Researcher: The target is the endolytic peptidoglycan transglycosylase RlpA from Methylobacteriaceae.

Target sequence: MILRHLALRAALACLMLATTPACADWVGRASWYGPESGARRADGRPFRPEAPGAAHWTLPLGTRVRVTDLATGRHVDVTVNDRGPHPRLHRLIDLSLGVARALGIVERGVVTVRVVRL

Starting minibinder: QYTEQDERDERLMEQFIERIQSLAKAGKLSEAEYEREAREALRSIGMPDDPEMLQQMLGTRPEWAAQ

This is the structural model for those sequences.
């Protein structure tokens, strides 16, 4: 058994020992969606915002997350309740309009956030 | 502008989500399998598939997938 391969696997196992969610945070760009954004589907129907929440691709629907604006240190706790945003937008997560207002990011549009599962 | 191509791309992403959920239920979703599936999904919609792009757009392997 090669020691360097064992050390790599042990390092991955140590990362899994971080059972507190602080080690599984994401940093990326965030924006918001809602009726005022003017977003439309290709068939012309408007996107209908669901209950206050967030869109993310891989977190299970129903996951609670803390989203912290890294420029201001403000945060909101929100439920992931939708998929998206579209990957070509280069954003990690989008917030419903009401959540974005609470975070104070509506006028800035796109901000850098840290997302931590609660 | 939301387009027909955007709708197709989102369907491909939803298929990716379904695939990793299926692999996770079968106990077959390792970190390597997640990375392979995620890279393939990004490529299918014409996006770069390097590790930084994966992390910024999809995040790391989700906790539910790592069971």
């Amino acid at each position: 058994m090669i020691l360097r391969h064992l050390a790599l696997r042990a390092a991955l196992a140590c990362l899994m020992l971080a059972t507190t969610p602080a080690c599984a945070d994401w940093v990326g760009r965030a924006s918001w969606y809602g009726p005022e954004s003017g977003a439309r589907r290709a068939d012309g129907r408007p996107f209908r915002p669901e209950a206050p929440g967030a869109a993310h691709w891989t977190l299970p629907l129903g996951t609670r997350v803390r989203v912290t604006d890294l420029a201001t240190g403000r945060h909101v706790d929100v439920t992931v309740n939708d998929r998206g945003p579209h990957p070509r937008l280069h954003r990690l997560i989008d917030l419903s309009l009401g959540v974005a207002r609470a975070l104070g990011i509506v006028e800035r549009g796109v901000v850098t956030v840290r997302v931590v599962r609660l | 502008q939301y387009t027909e191509q955007d709708e197709r791309d989102e369907r491909l992403m939803e298929q990716f989500i379904e695939r990793i959920q299926s692999l996770a239920k079968a106990g077959k979703l390792s970190e390597a399998e997640y990375e392979r599936e995620a890279r393939e999904a990004l490529r299918s919609i014409g996006m770069p598939d390097d590790p930084e792009m994966l992390q910024q757009m999809l995040g790391t392997r989700p906790e539910w997938a790592a069971q």

Modeller: Every structure and binding outcome here is predicted rather than measured.

Researcher: In the binder, Ala32 in helix 2 has no lasting target contact, and Thr60 in helix 3 grazes target Trp26. Is Ala32→Glu with Thr60→Ile worth pursuing?

Modeller: Not for binding, which is predicted to be about unchanged. The start remains our reference, the design each variant is built on and compared with. Glu32 makes no steady contact, while Ile60 lies against target Trp26, His56 and Leu59. The binder shifts, gaining contacts with target Arg29 and His90 but losing hydrogen bonds to Thr58, so gains and losses may cancel.

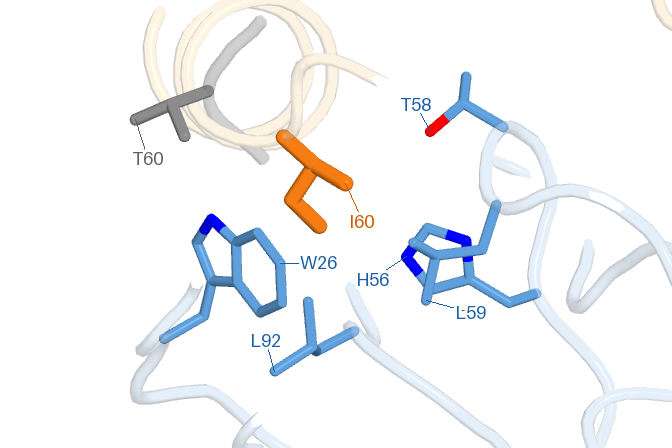
Thr60→Ile beside target Trp26, His56, Thr58 and Leu59, with the old side chain gray, the new one orange and target residues blue. Only one of the repeated predictions is pictured each time, with dashes for its possible hydrogen bonds; a bond that most other predictions lack is treated as absent in the text.

Researcher: In helix 1, Asp9 hydrogen-bonds to target His86, and Ile17 rests on target Trp57 and Thr58. Is Asp9→Asn with Ile17→Leu a favourable change?

Modeller: No, it is predicted to be unfavourable. No reliable binding arrangement emerges, so contacts cannot show whether the lost charge or the altered branching matters.

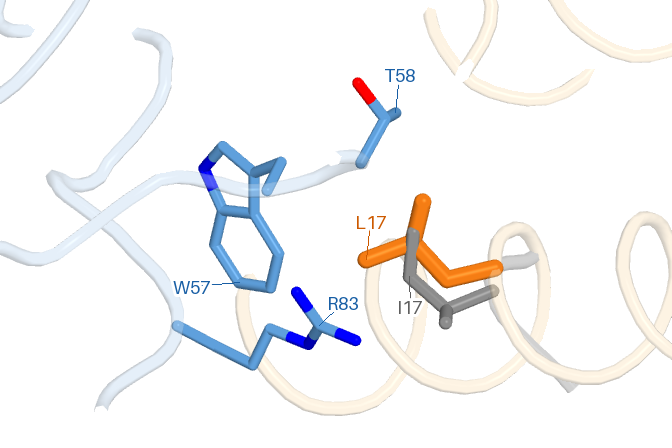
Ile17→Leu overlaid on the reference pose, near target Trp57, Thr58 and Arg83.

Researcher: Asp9→Ser replaces that same partner of target His86, and Met53→Gly removes a helix 3 side chain touching target His90. Does this variant hold on as well as the reference?

Modeller: No, it is expected to hold on less well, and its placement is uncertain. Both swaps shorten contacting side chains, and glycine may loosen the helix, but their effects cannot be separated.

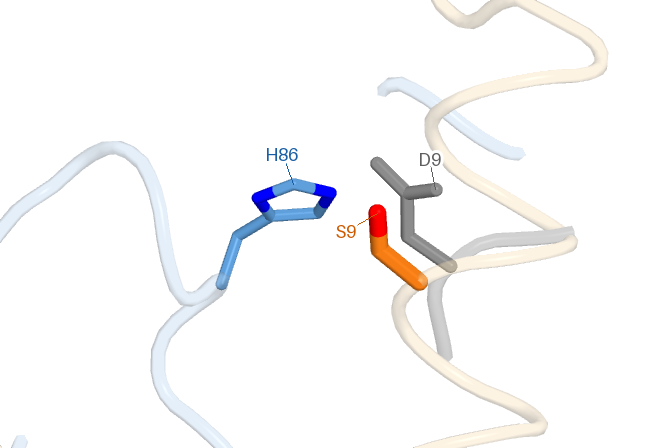
Asp9→Ser beside target His86.

Researcher: Leu42 in helix 2 only brushes target Pro87. Does Leu42→Phe make a weaker binder?

Modeller: Not weaker, just about equivalent in the prediction, so the leucine stays. Phe42 does settle against target Pro87, as aromatic rings often do with proline, but extra packing there seems to add little.

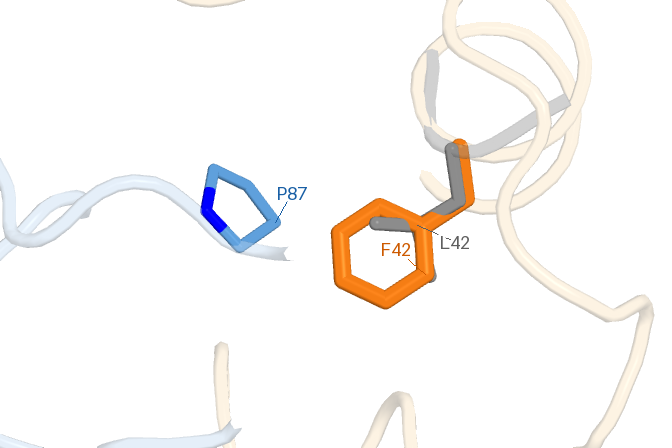
Leu42→Phe beside target Pro87.

Researcher: Nearby, binder Ile45 already sits against target Pro87. Is Leu42→Met with Ile45→Leu expected to enhance or reduce affinity?

Modeller: It is expected to reduce it, and there is no dependable pose to inspect. Both replacements are hydrophobic, so side-chain shape may matter around this proline.

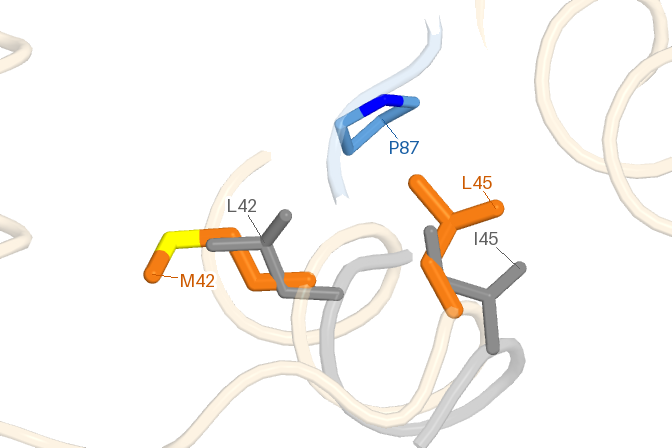
Leu42→Met and Ile45→Leu overlaid on the reference pose, near target Pro87.

Researcher: Met13 in helix 1 touches target Trp57 and Pro87, and Met57 in helix 3 touches that proline too. Suppose Met13→Ala and Met57→Phe are present. Is the binder poorer?

Modeller: Yes, it is predicted to be poorer, and cannot be placed with confidence. Alanine might leave a gap, or the rigid phenylalanine might not fit where methionine does.

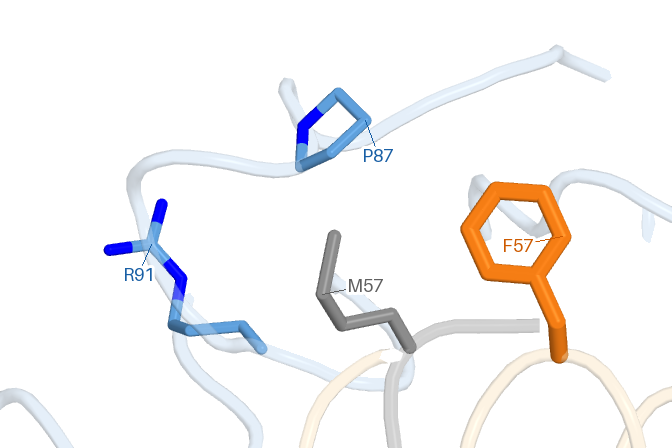
Met57→Phe overlaid on the reference pose, near target Pro87 and Arg91.

Researcher: Back to binder Thr60 and its light contact with target Trp26. Is Thr60→Ser alone worth pursuing?

Modeller: Yes, it is predicted to bind better and becomes the reference. Ser60 meets target Trp26 and hydrogen-bonds to Thr58. The pose shifts: binder Asp50 and Glu52 reach target His90 and binder Met53 replaces Met57 against target Pro87, while binder Leu58 loses its backbone hydrogen bond. A smaller side chain probably lets the hydroxyl find its partner, a bond isoleucine cannot offer.

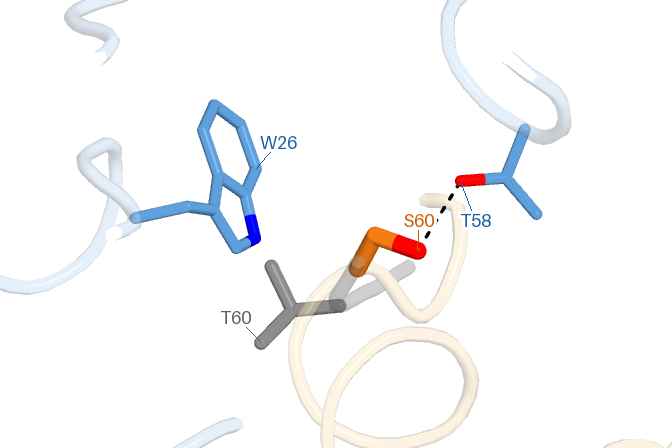
Thr60→Ser beside target Trp26 and Thr58.

Researcher: Glu10 in helix 1 lies against target Trp57 and His86, and Met47, in a binder loop, against target Pro87 and Arg88. Is Glu10→Asp with Met47→Arg favourable?

Modeller: No, on this reference the prediction is unfavourable. Without a trustworthy pose, the contacts offer no explanation.

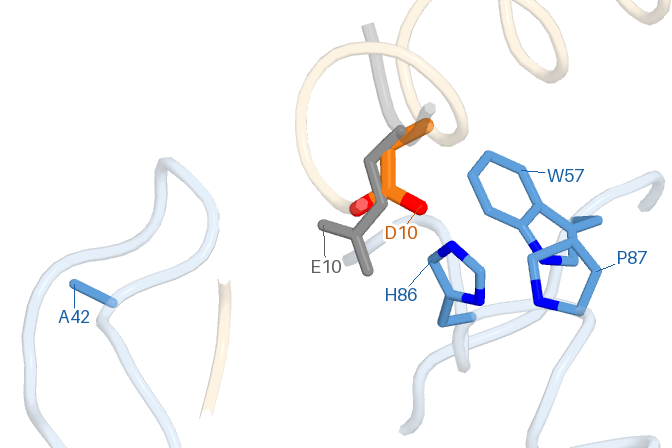
Glu10→Asp among target Ala42, Trp57, His86 and Pro87.

Researcher: In helix 3, Gly59 skims target Trp26, and Pro62 now has no stable contact. With Gly59→Leu and Pro62→Glu, does the binder hold on as well?

Modeller: Yes, and even better in the prediction, so both swaps enter the reference. The pose shifts and binder Leu59 leans on target Trp26, while Glu62 finds no steady partner. Covering the aromatic ring may help, as may replacing two residues that suit helices poorly. Neither swap can take sole credit.

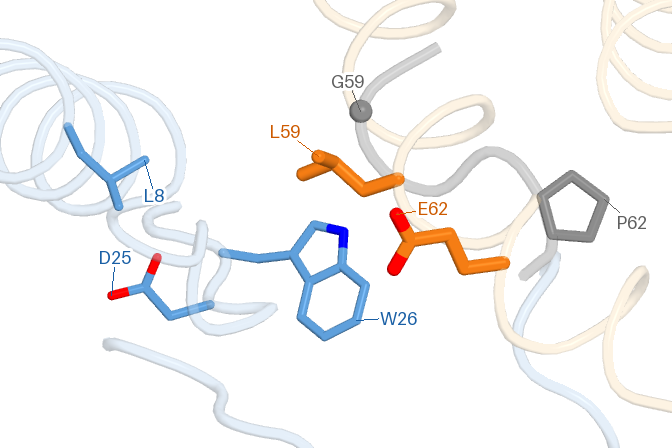
Gly59→Leu and Pro62→Glu with target Leu8, Asp25 and Trp26.

Researcher: Binder Ile17 now touches target Thr58. Glu63 in helix 3 contacts target Leu59 and Pro60 and forms a salt bridge with Arg117. Do Ile17→Val and Glu63→Ala weaken binding?

Modeller: No, predicted binding is in fact stronger, and this becomes the reference. Val17 only grazes target Trp57 and Arg83, and Ala63 still meets target Pro60 and Arg117. Binder Gln56 gains a backbone hydrogen bond with target Trp26, while binder Glu52 leaves target His90. Smaller side chains may let the helices seat better, and the salt bridge appears dispensable.

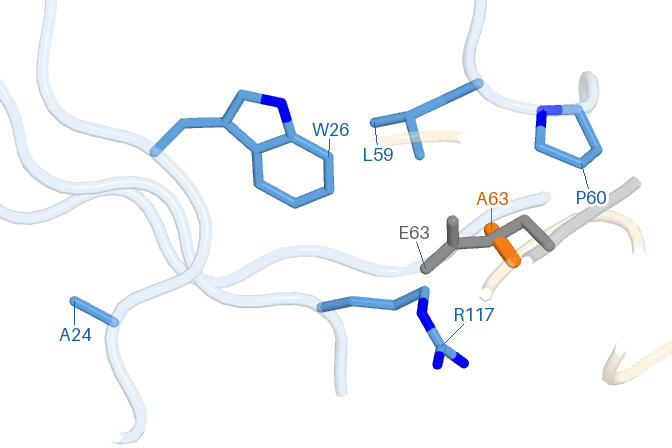
Glu63→Ala near target Trp26, Leu59, Pro60 and Arg117.

Researcher: Binder Met47 still rests on target Pro87 and Arg88, and binder Ser60 hydrogen-bonds to target Thr58 and touches target Leu59. Should Met47→Lys with Ser60→Asp enhance or reduce affinity?

Modeller: It is expected to reduce it greatly. Lys47 hydrogen-bonds to target His90, which binder Asp50 no longer does, and Asp60 bonds to target Trp26 and Thr58. These contacts do not explain so large a drop. One possibility is the cost of stripping water from a carboxylate in a snug site.

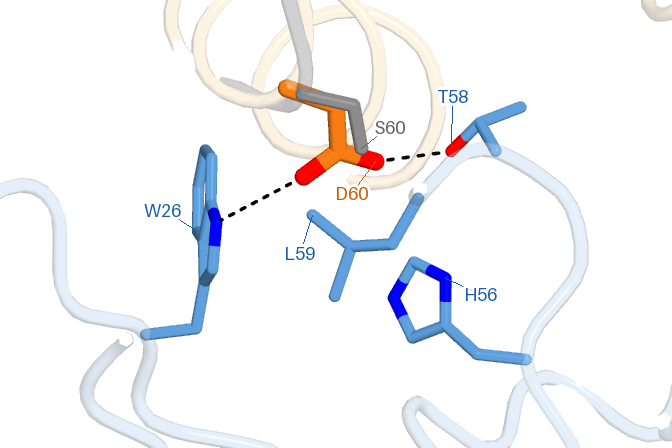
Ser60→Asp among target Trp26, His56, Thr58 and Leu59.

Researcher: Binder Glu10 lies against target Trp57, and the binder's terminal Gln67 against target Pro60. With Glu10→Pro and Gln67→Ala, would it be a poorer binder?

Modeller: Yes, far poorer by prediction, with no convincing pose. Proline lacks the backbone hydrogen a helix needs and may disrupt helix 1, though the trimmed tail could contribute.

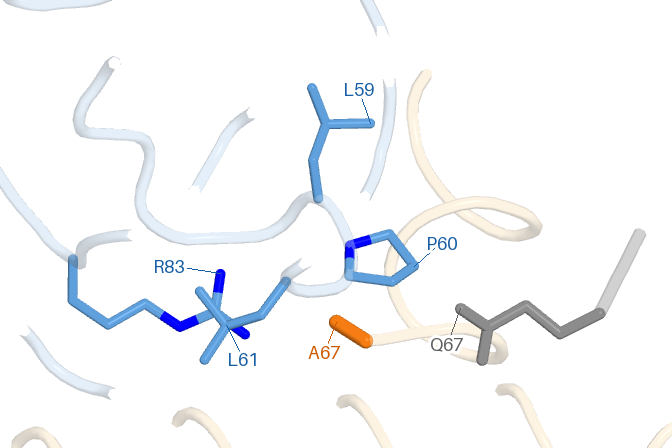
Gln67→Ala overlaid on the reference pose, near target Leu59, Pro60, Leu61 and Arg83.

Researcher: Is Met47→Arg worth pursuing alone, replacing the methionine against target Pro87 and Arg88?

Modeller: Not for binding, which is modelled as about the same, so the reference stands. Arg47 keeps the contact with target Pro87. Binder Asp6 gains contacts with target His86 and Arg88, perhaps offsetting those that binder Met13 and Asp50 lose with target Pro87 and His90.

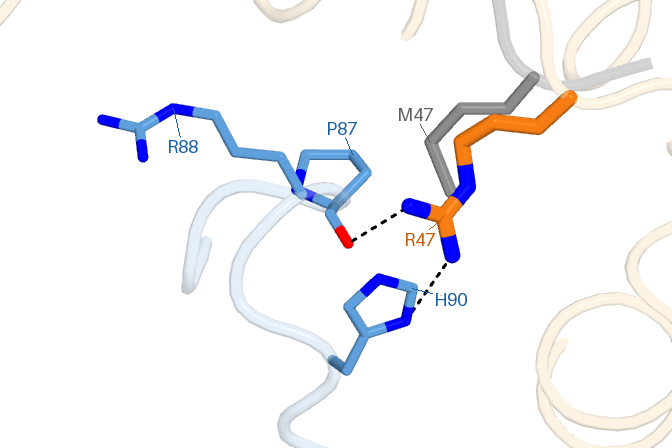
Met47→Arg beside target Pro87, Arg88 and His90.

Researcher: Binder Glu10 touches target Trp57, while binder Glu62 just reaches target Arg117. Is Glu10→Arg with Glu62→Ile favourable?

Modeller: No, it is predicted to be strongly unfavourable. The binder adopts a different pose, with Ile62 on target Trp26 and Arg10 against target Trp57 and Arg83. Repulsion between the arginines is a plausible cause, though that swap is not isolated.

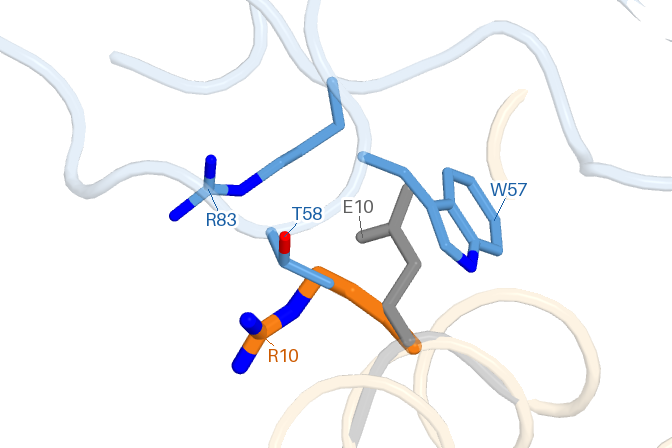
Glu10→Arg near target Trp57, Thr58 and Arg83, with the old binder overlaid on the new pose.

Researcher: Binder Leu59 covers target Trp26, beside the bond from binder Ser60 to target Thr58. Do Leu59→Gln and Ser60→Asp make a weaker binder?

Modeller: Yes, a much weaker one in the prediction. Gln59 stays on target Trp26 and hydrogen-bonds to the backbone of target Asp25. Asp60 bonds to target Trp26 and Thr58, but binder Gln56 loses its backbone bond. Both variants containing Asp60 fare badly, suggesting that added hydrogen bonds do not repay burying its charge, although each carries another swap.

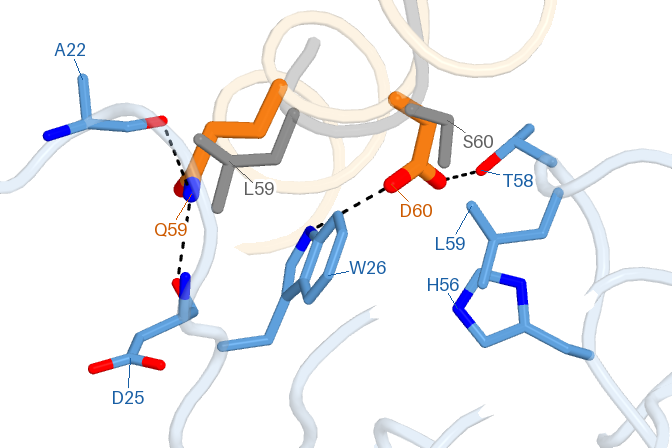
Leu59→Gln and Ser60→Asp near target Asp25, Trp26, Thr58 and Leu59.

Researcher: On the present reference, binder Glu10 touches target Trp57, and binder Met47 touches target Pro87 and Arg88. Is Glu10→Asp with Met47→Arg expected to enhance or reduce affinity here?

Modeller: It is expected to enhance it, and both swaps join the reference. Asp10 keeps target Trp57 and takes over the hydrogen bond to target His86 from binder Asp9, which replaces binder Met13 against target Pro87. Arg47 hydrogen-bonds to target His90 and the Pro87 backbone. Since Arg47 alone is neutral, Asp10 seems to make the difference, at least alongside it. The same pair hurts an earlier reference, so the intervening swaps probably position it differently.

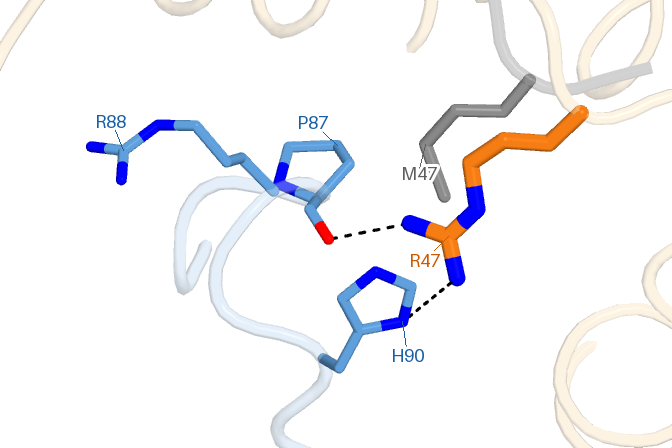
Met47→Arg with target Pro87, Arg88 and His90.

Researcher: Phe16 in helix 1 rests on target Thr58, and binder Gln67 on target Pro60. Suppose Phe16→Leu and Gln67→Glu are present. Is the binder poorer?

Modeller: Yes, predicted binding is far poorer. Leu16 has no steady contact, while Glu67 stays on target Pro60. Binder Asp10 yields its bond with target His86 to binder Asp9, and binder Arg47 loses its bond to the target backbone. Losing the ring may unsettle helix 1, though the new charge could also matter.

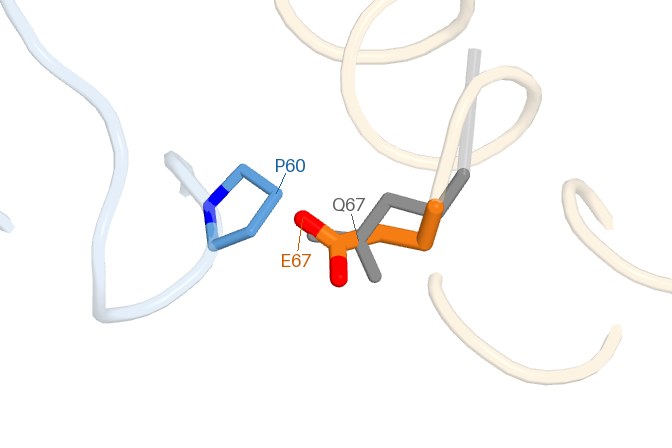
Gln67→Glu beside target Pro60.

Researcher: Which design is best overall?

Modeller: The one carrying Glu10→Asp, Ile17→Val, Met47→Arg, Gly59→Leu, Thr60→Ser, Pro62→Glu and Glu63→Ala. It is predicted to bind far better than the start, with a confidently modelled interface.

Final sequence: QYTEQDERDDRLMEQFVERIQSLAKAGKLSEAEYEREAREALRSIGRPDDPEMLQQMLLSREAWAAQ

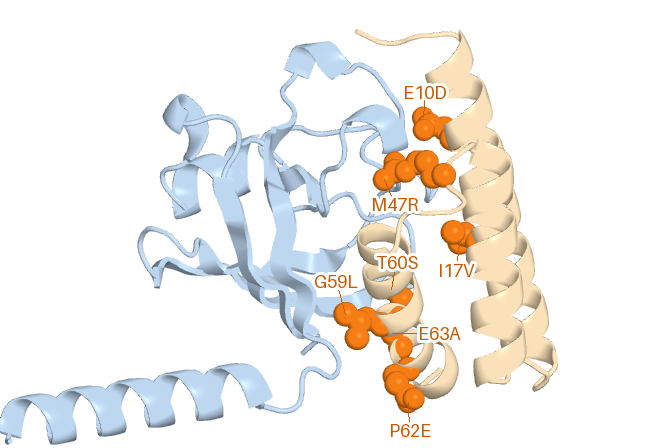
The final complex, with the target pale blue, the binder pale orange and side chains that differ from the start as orange spheres.

Researcher: What does this target want from a binder?

Modeller: Around target Trp26 and Thr58 to Pro60, the predictions favour close packing by helix 3. On the binder, that means hydrophobic Leu59, a small neutral hydroxyl at Ser60, compact Ala63, and Trp64 hydrogen-bonding to the target backbone. Of these, only Ser60 has its benefit shown in isolation.

Around target Trp57 and His86 to His90, they favour short acidic side chains on helix 1, with Asp6 pairing with target Arg88 and Asp10 with target His86. Asp10 and the hydrogen-bonding binder Arg47 help as a pair only on the later reference. Binder Met13, Phe16 and Ile45 supply hydrophobic contact with target Trp57, Thr58 and Pro87, respectively.

The warnings come from paired swaps, so they are less certain. In the binder, the predictions disfavour aspartate at 60, proline or arginine at 10, replacing Asp9, and shrinking Met13, Phe16 or Met53. Overall they favour a close, compatible fit over simply adding hydrogen bonds.